A nanobody against a Methylobacterium polyhydroxyalkanoic acid synthase

A glutamate in a loop stands out beside the valines, leucine and prolines that make up much of this site on polyhydroxyalkanoic acid synthase from Methylobacterium. Those nonpolar residues lie in and next to a strand near the start of the sequence, with two helical glycines nearby. All structures and binding effects described here are predicted by computation, and none is measured.

The target, possibly one domain of the enzyme: MAKPLVVVIPYQIGRAEARRRIDARLGQGRDLVQKAGLTMQDPVWDGDTLAFVVGAMGQTVTGTIAVDDEAARVEVKLPMLLGMFSGKVGQVIADKGGELFAA

The starting nanobody: QVQLVESGGGLVQAGGSLRLSCAASRRTFSFLLMAWFRQAPGKEREFVAKIDWTDGSTTYGDSVKGRFTISRDKGKNTVYLQMDSLKPEDTAVYYCAAGLNNYNTLSPSGYYYWGQGTQVTVSS

Computed backbone of the complex, before any changes:
């Protein structure tokens, strides 16, 4: 099992606003996954942690976004076959997360 | 904003010991790991050691394994580097770094916050 990809995105907008922005973008995220030919289960909040599951060609990518007062912690479990993309995926998450949570 | 401040550098005889400290200006909740790098004159910045902030697991560069020990005190937001059996080739500016991701962690490019460095000089 490959270790999870972890990206922490610091912000100053606070927990409530960060969560609100994530919720506002859930539909867009699902649309992007579907356009890439992938499947996505409906994301589920457990407290301040959002869980998501994406399916691709017999592989399962799972992840969480844990929202706190000063940062969001994104964890993604990439299948071993996709491990070579972890750096690129991590950079996209950091870039898009930084944009999403910008003041 | 997070600031990292190194201390504990200095001049020491070969075979001696030195302990570096790196204090973060605020909570390290957003840190995944902290690391030490070093840069000798005319050389590129070299990975020395890293420690996972949550579980304490450690990784060392080959040139320091067995001689250096990285540790942390979560209550003080501080990471330490205990350097034993020092050699003249350990002479360098030592940098503390904090990472917000877990990829490229053996490279300077994988780290988000950096200290200003502390000089360690090992004389023969």
């Amino acid at each position: 099992m490959a270790k999870p990809l972890v990206v922490v995105i610091p912000y100053q907008i606070g927990r409530a606003e960060a969560r609100r922005r994530i919720d506002a973008r859930l539909g867009q995220g699902r649309d992007l996954v579907q356009k890439a030919g992938l499947t996505m289960q409906d994301p589920v909040w457990d407290g301040d942690t959002l869980a998501f599951v994406v399916g691709a060609m017999g592989q399962t990518v799972t992840g969480t976004i844990a929202v706190d007062d000063e940062a969001a912690r994104v964890e993604v479990k990439l299948p071993m076959l996709l491990g070579m993309f972890s750096g690129k995926v991590g950079q996209v998450i950091a870039d898009k997360g930084g944009e999403l949570f910008a003041a | 904003q997070v600031q990292l401040v190194e201390s504990g550098g200095g001049l020491v005889q070969a075979g001696g010991s030195l302990r570096l400290s790196c204090a973060a200006s605020r909570r390290t909740f957003s840190f995944l790991l902290m690391a030490w790098f070093r840069q000798a004159p005319g050389k590129e910045r070299e990975f020395v050691a890293k420690i996972d902030w949550t579980d304490g697991s450690t990784t060392y560069g080959d040139s320091v394994k067995g001689r250096f020990t990285i540790s942390r005190d979560k209550g003080k937001n501080t990471v330490y580097l205990q350097m034993d059996s020092l050699k003249p080739e350990d002479t360098a500016v030592y940098y503390c770094a904090a990472g917000l991701n877990n990829y490229n962690t053996l490279s300077p490019s994988g780290y988000y916050y950096w200290g200003q460095g502390t000089q360690v000089t090992v004389s023969s």

Numbering runs sequentially along each chain and follows no antibody scheme. In the binder's CDR3, Leu100 and Asn102 form backbone hydrogen bonds with target Val8 and Val6, respectively, while Tyr103 rests against target Leu5, Gly87 and Gly90. In CDR1, Leu32 covers target Val6 and Val8, Phe29 meets target Asp68, and Arg26 forms a salt bridge with the target glutamate, Glu70. Each variant is made from, and compared with, the best design so far, called the baseline.

The variant L100I+Y103I is predicted to diminish binding. Both CDR3 side chains become branched next to the backbone, and no reliable bound arrangement emerges. Their separate effects cannot be told apart, and the starting design remains the baseline.

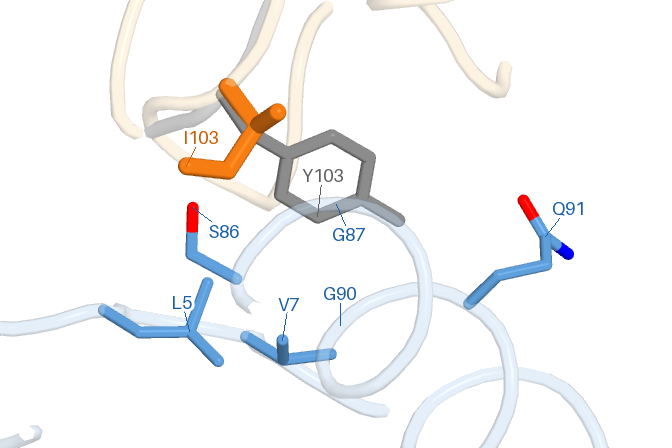
Y103I is shown near target Leu5, Gly87 and Gly90, with the old side chain gray, the new one orange and target residues blue. The close-ups each come from a single predicted structure, whose polar contacts are dashed; the text goes by what most predictions agree on, which may be fewer bonds.

F29N+N102R is computed to be strongly unfavorable. Binder Phe29 gives up its ring, while Asn102, which hydrogen-bonds to the backbone of target Pro4 and Val6, becomes long and charged. Either change could explain why the nanobody can no longer be placed with confidence.

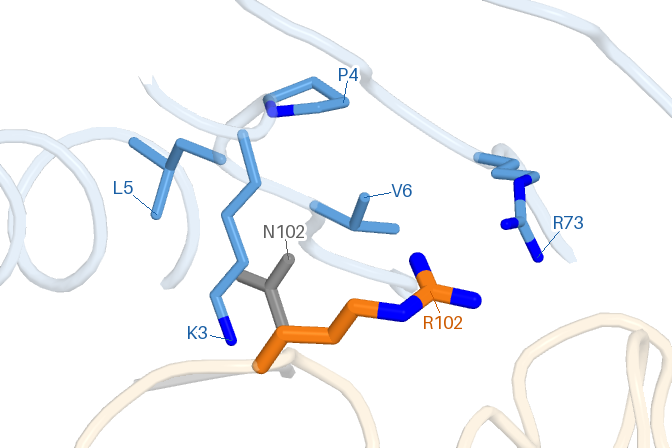
N102R is laid onto the earlier design's pose beside target Pro4, Leu5 and Val6.

With R26K+Y112T, the prediction is a boost in binding, and this variant becomes the baseline. In CDR1, Lys26 does not hold the salt bridge to target Glu70, and CDR3 position 112 has no lasting contact before or after. The contacts do not explain the gain.

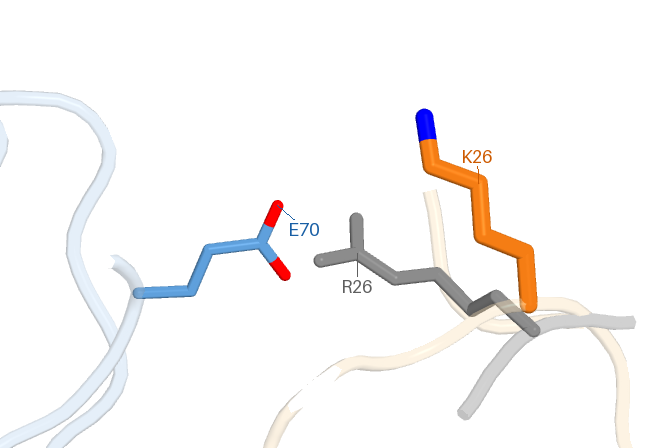
R26K is shown with target Glu70.

L32P+Y103I is computed to be favorable, and both substitutions are carried forward. Binder Pro32 covers target Val6 and Val8 as leucine did. Binder Ile103 stays against target Gly87 and Gly90 but lacks the tyrosine's hydrogen bonds to the helix backbone. Elsewhere, binder Phe29, Asp52 and Thr54 gain contacts with target Val8, Lys3 and Val6, respectively. Proline may stiffen CDR1, or the smaller isoleucine may let the nanobody sit closer, but neither can be credited alone.

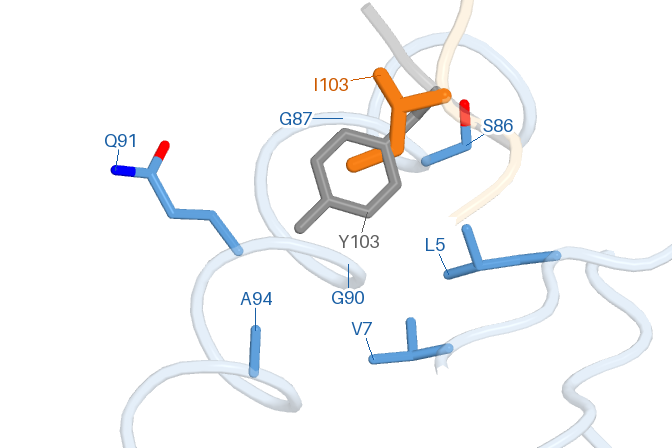
Y103I appears among target Leu5, Val7, Gly87, Gly90 and Gln91.

T28N+L100I is predicted to diminish binding and is set aside. In CDR1, Asn28 hydrogen-bonds to target Glu70 much as threonine did. Binder Ile100 keeps the backbone bond to target Val8, but its packing shifts from target Val8 and Pro10 to Ala94. Leucine may fit the strand better, although its role is not isolated.

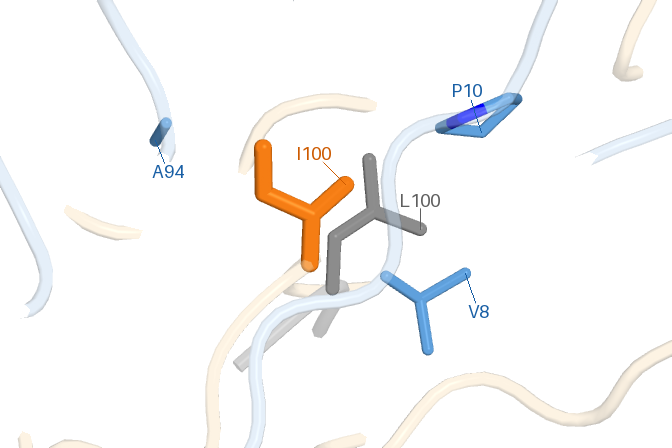
L100I is shown with target Val8, Pro10 and Ala94.

S30T leaves predicted binding essentially unchanged, so the baseline keeps serine. This CDR1 residue hydrogen-bonds to target Arg73 through the backbone in both cases, which probably makes an added methyl group immaterial.

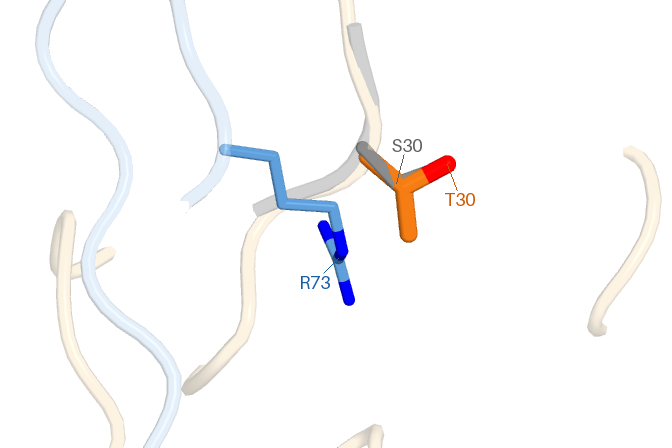
S30T is shown beside target Arg73.

The reversal K26R is predicted to boost binding and enters the baseline. By this stage binder Lys26 does form a salt bridge with target Glu70, and arginine preserves it, while binder Phe29 replaces Thr28 in packing against that glutamate. Arginine's flat guanidinium group can offer a carboxylate paired hydrogen bonds, a plausible source of its advantage.

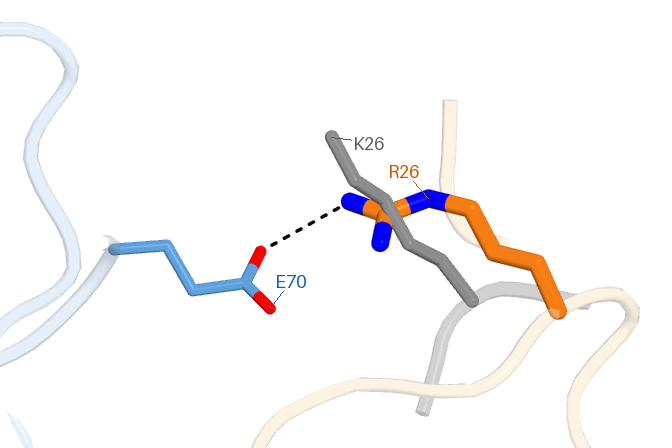
K26R is shown with target Glu70.

For N101Y+I103V, the computed effect is strongly unfavorable. In CDR3, Asn101 touches only target Val7, whereas tyrosine also reaches Gly90, Gln91 and Ala94. The shorter binder Val103 keeps target Gly87 but loses Leu5 and Gly90. The ring may crowd its neighbor, or valine may be too small. Even a new salt bridge from binder Asp55 to target Lys3 does not compensate.

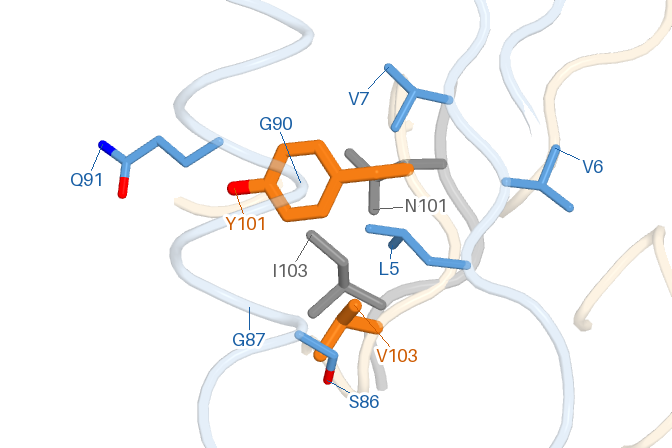
N101Y+I103V is shown near target Leu5, Val7, Gly87, Gly90 and Gln91.

P32F+N101L is predicted to diminish binding sharply. Binder Pro32 and Asn101 lie against the target strand from Val6 to Val8, and their greasier replacements yield no dependable complex. Excess bulk is a possible cause, at either position.

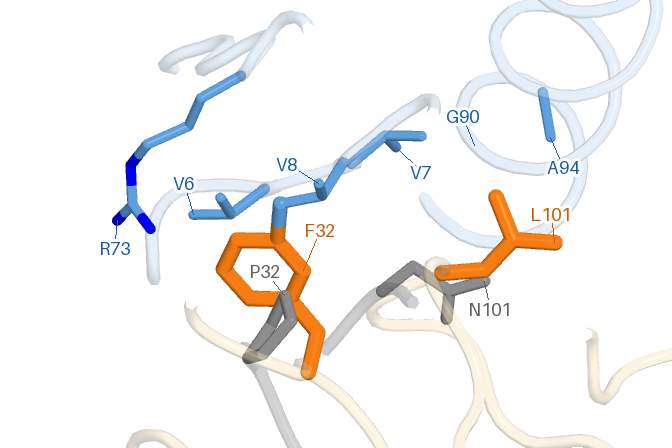
P32F+N101L is shown along target Val6, Val7 and Val8.

P32D alone is computed to be highly unfavorable, with no well-defined binding mode. A carboxylate in place of the binder's proline would face target Val6 and Val8, which offer nothing to repay its loss of water. This position appears to need a nonpolar side chain.

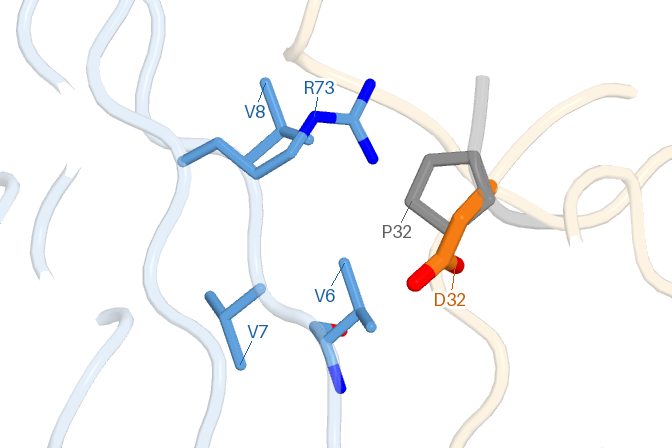
P32D is laid onto the earlier design's pose near target Val6, Val8 and Arg73.

In CDR2, T54D is predicted to diminish binding. Threonine's contact with target Val6 gives way to a salt bridge with target Arg73, and binder Asp55 and Ser57 gain polar contacts with target Lys3. However, binder Arg26 loses target Glu70, and binder Ser30 loses target Arg73. The new charge pairs seem to come at the expense of CDR1's hold.

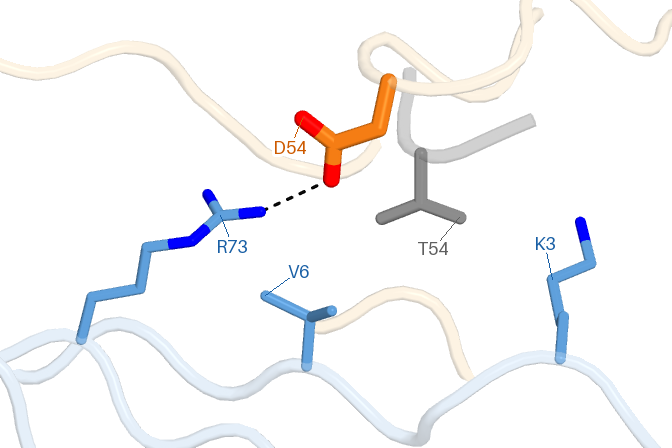
T54D is shown with target Lys3, Val6 and Arg73.

D52E+N102G is computed to be very unfavorable. It lengthens the CDR2 aspartate that pairs with target Lys3 and removes the CDR3 side chain that lies along target Pro4, Leu5 and Val6. Glycine may also loosen the loop, but the complex is too uncertain to show which change matters.

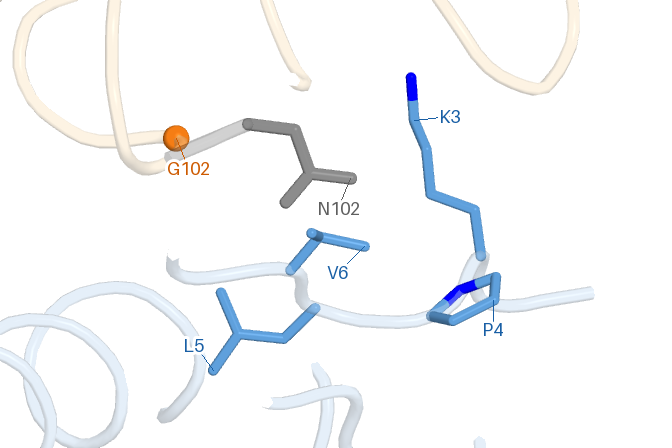
N102G is shown beside target Lys3, Pro4, Leu5 and Val6.

With F29L+Y113S, predicted binding is greatly diminished. The binder's Phe29 ring spans target Val8, Pro10, Glu70 and Ala71, whereas leucine only grazes Val8 and Ala71. In CDR3, Ser113 loses the tyrosine's faint contact with target Pro10. Both substitutions thus uncover the same patch.

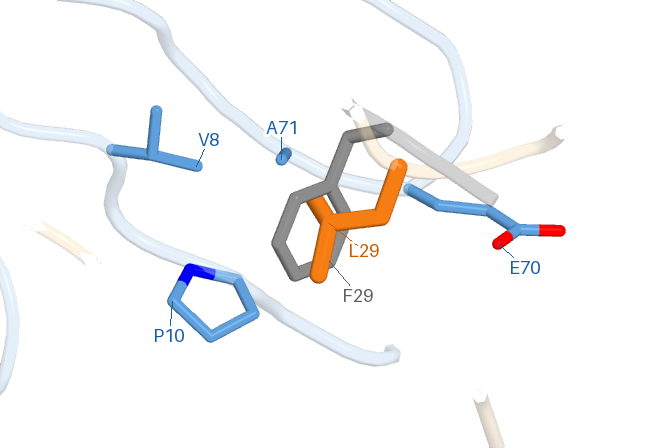
F29L is shown among target Val8, Pro10, Glu70 and Ala71.

The single substitution F29I is computed to be unfavorable. Isoleucine stays near the same target residues as phenylalanine but merely brushes them, and a salt bridge gained between binder Asp55 and target Lys3 does not offset this. The patch apparently suits a broad ring better than a branched aliphatic chain.

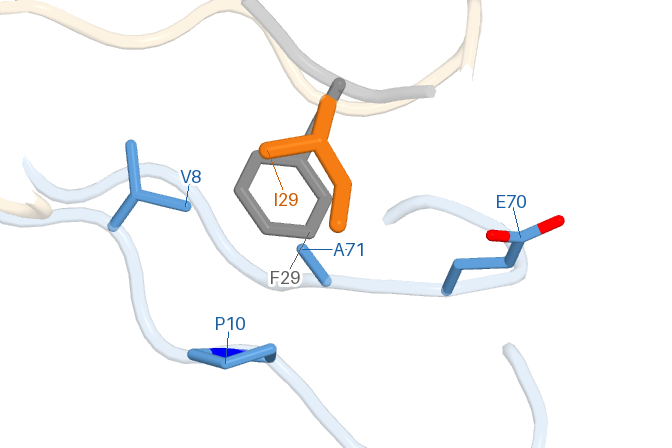
F29I appears with target Val8, Pro10, Glu70 and Ala71.

N102A+I103Y is predicted to diminish binding severely, leaving no trustworthy placement. Binder Ala102 has no amide to offer the target backbone, and the restored Tyr103 brings more bulk toward the target's helical glycines. Tyrosine was accommodated in earlier baselines, so suspicion falls on alanine, though the pair cannot settle it.

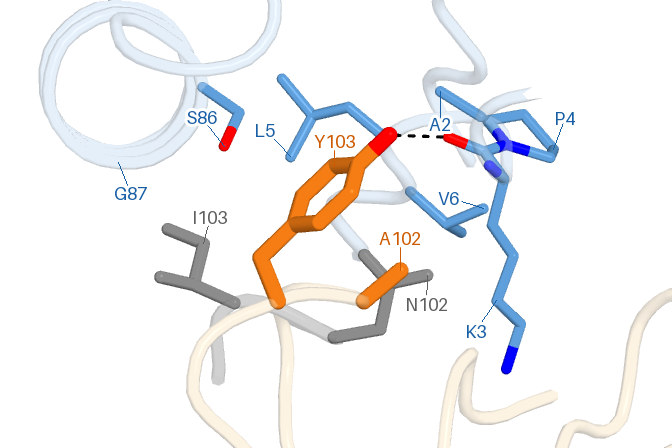
N102A+I103Y is shown near target Pro4, Leu5, Val6 and Gly87.

By itself, N102K is computed to be strongly unfavorable, and the bound arrangement is again unresolved. Lysine can donate hydrogen bonds, but it is probably too long to reproduce asparagine's fit against the backbone of target Pro4 and Val6, and its side chain cannot accept one.

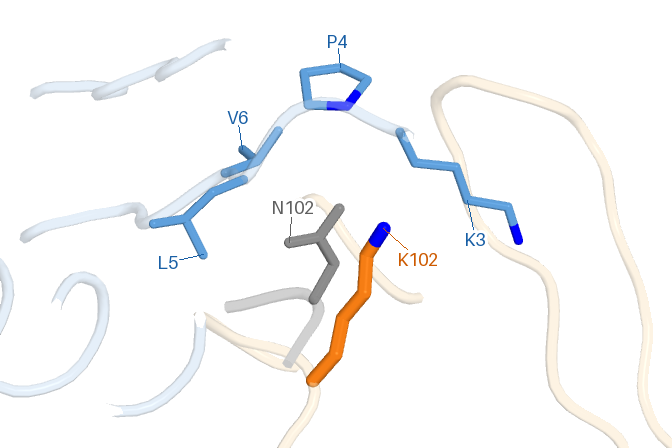
N102K is shown with target Lys3, Pro4, Leu5 and Val6.

N102S greatly diminishes predicted binding. Serine retains the hydrogen bonds and packing with target Val6 but loses target Pro4 and Leu5, and binder Thr54 slips off target Val6. Polarity alone seems insufficient, which suggests that the reach and shape of the asparagine amide both count.

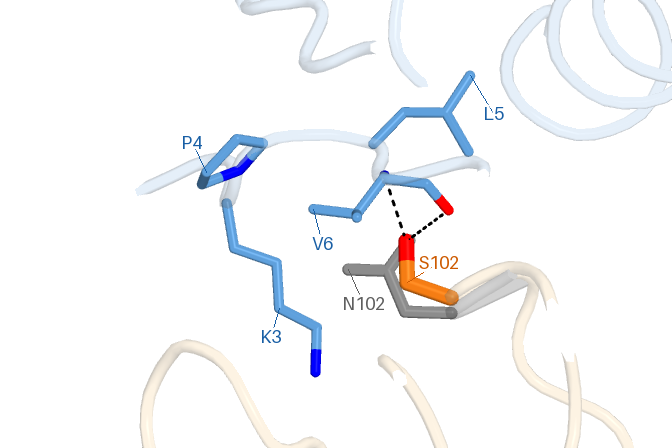
N102S appears beside target Lys3, Pro4, Leu5 and Val6.

The best design overall is the baseline established by K26R. It differs from the start by L32P+Y103I+Y112T and is predicted to bind far better, with moderate confidence in the modelled interface.

Its sequence: QVQLVESGGGLVQAGGSLRLSCAASRRTFSFPLMAWFRQAPGKEREFVAKIDWTDGSTTYGDSVKGRFTISRDKGKNTVYLQMDSLKPEDTAVYYCAAGLNNINTLSPSGYTYWGQGTQVTVSS

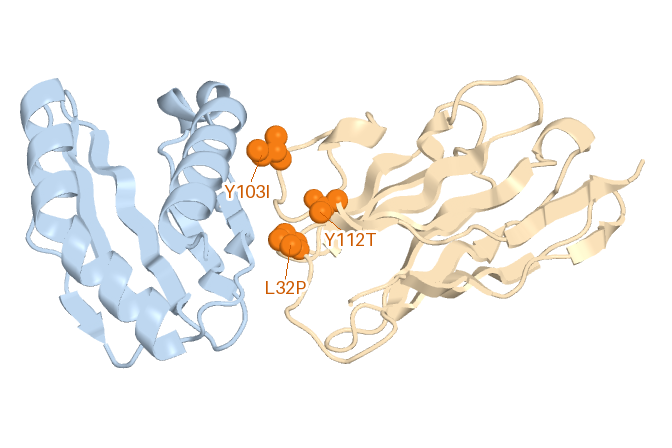
The whole final complex is shown with the target pale blue, the binder pale orange and the side chains of L32P, Y103I and Y112T as orange spheres.

The predictions favor a binder that pairs with the target strand's backbone and covers its nonpolar side chains. In CDR3, that means asparagine at 102 along target Pro4 to Val6, with Leu100 retained against target Val8 and Pro10. In CDR1, it means phenylalanine at 29 over target Val8, Pro10 and Ala71, and arginine at 26 facing target Glu70. Binder Pro32 on the strand's valines and Ile103 on the helical glycines are favored as a pair, with support from Asp52 at target Lys3 and Thr54 at target Val6. The predictions argue against replacing binder Asn102, trading the ring at 29 for an aliphatic chain, or placing a negative charge at 32 or 54. Bulkier residues at 101 are suspect but appear only alongside other substitutions, and added salt bridges are no assurance of better predicted binding when existing contacts are lost.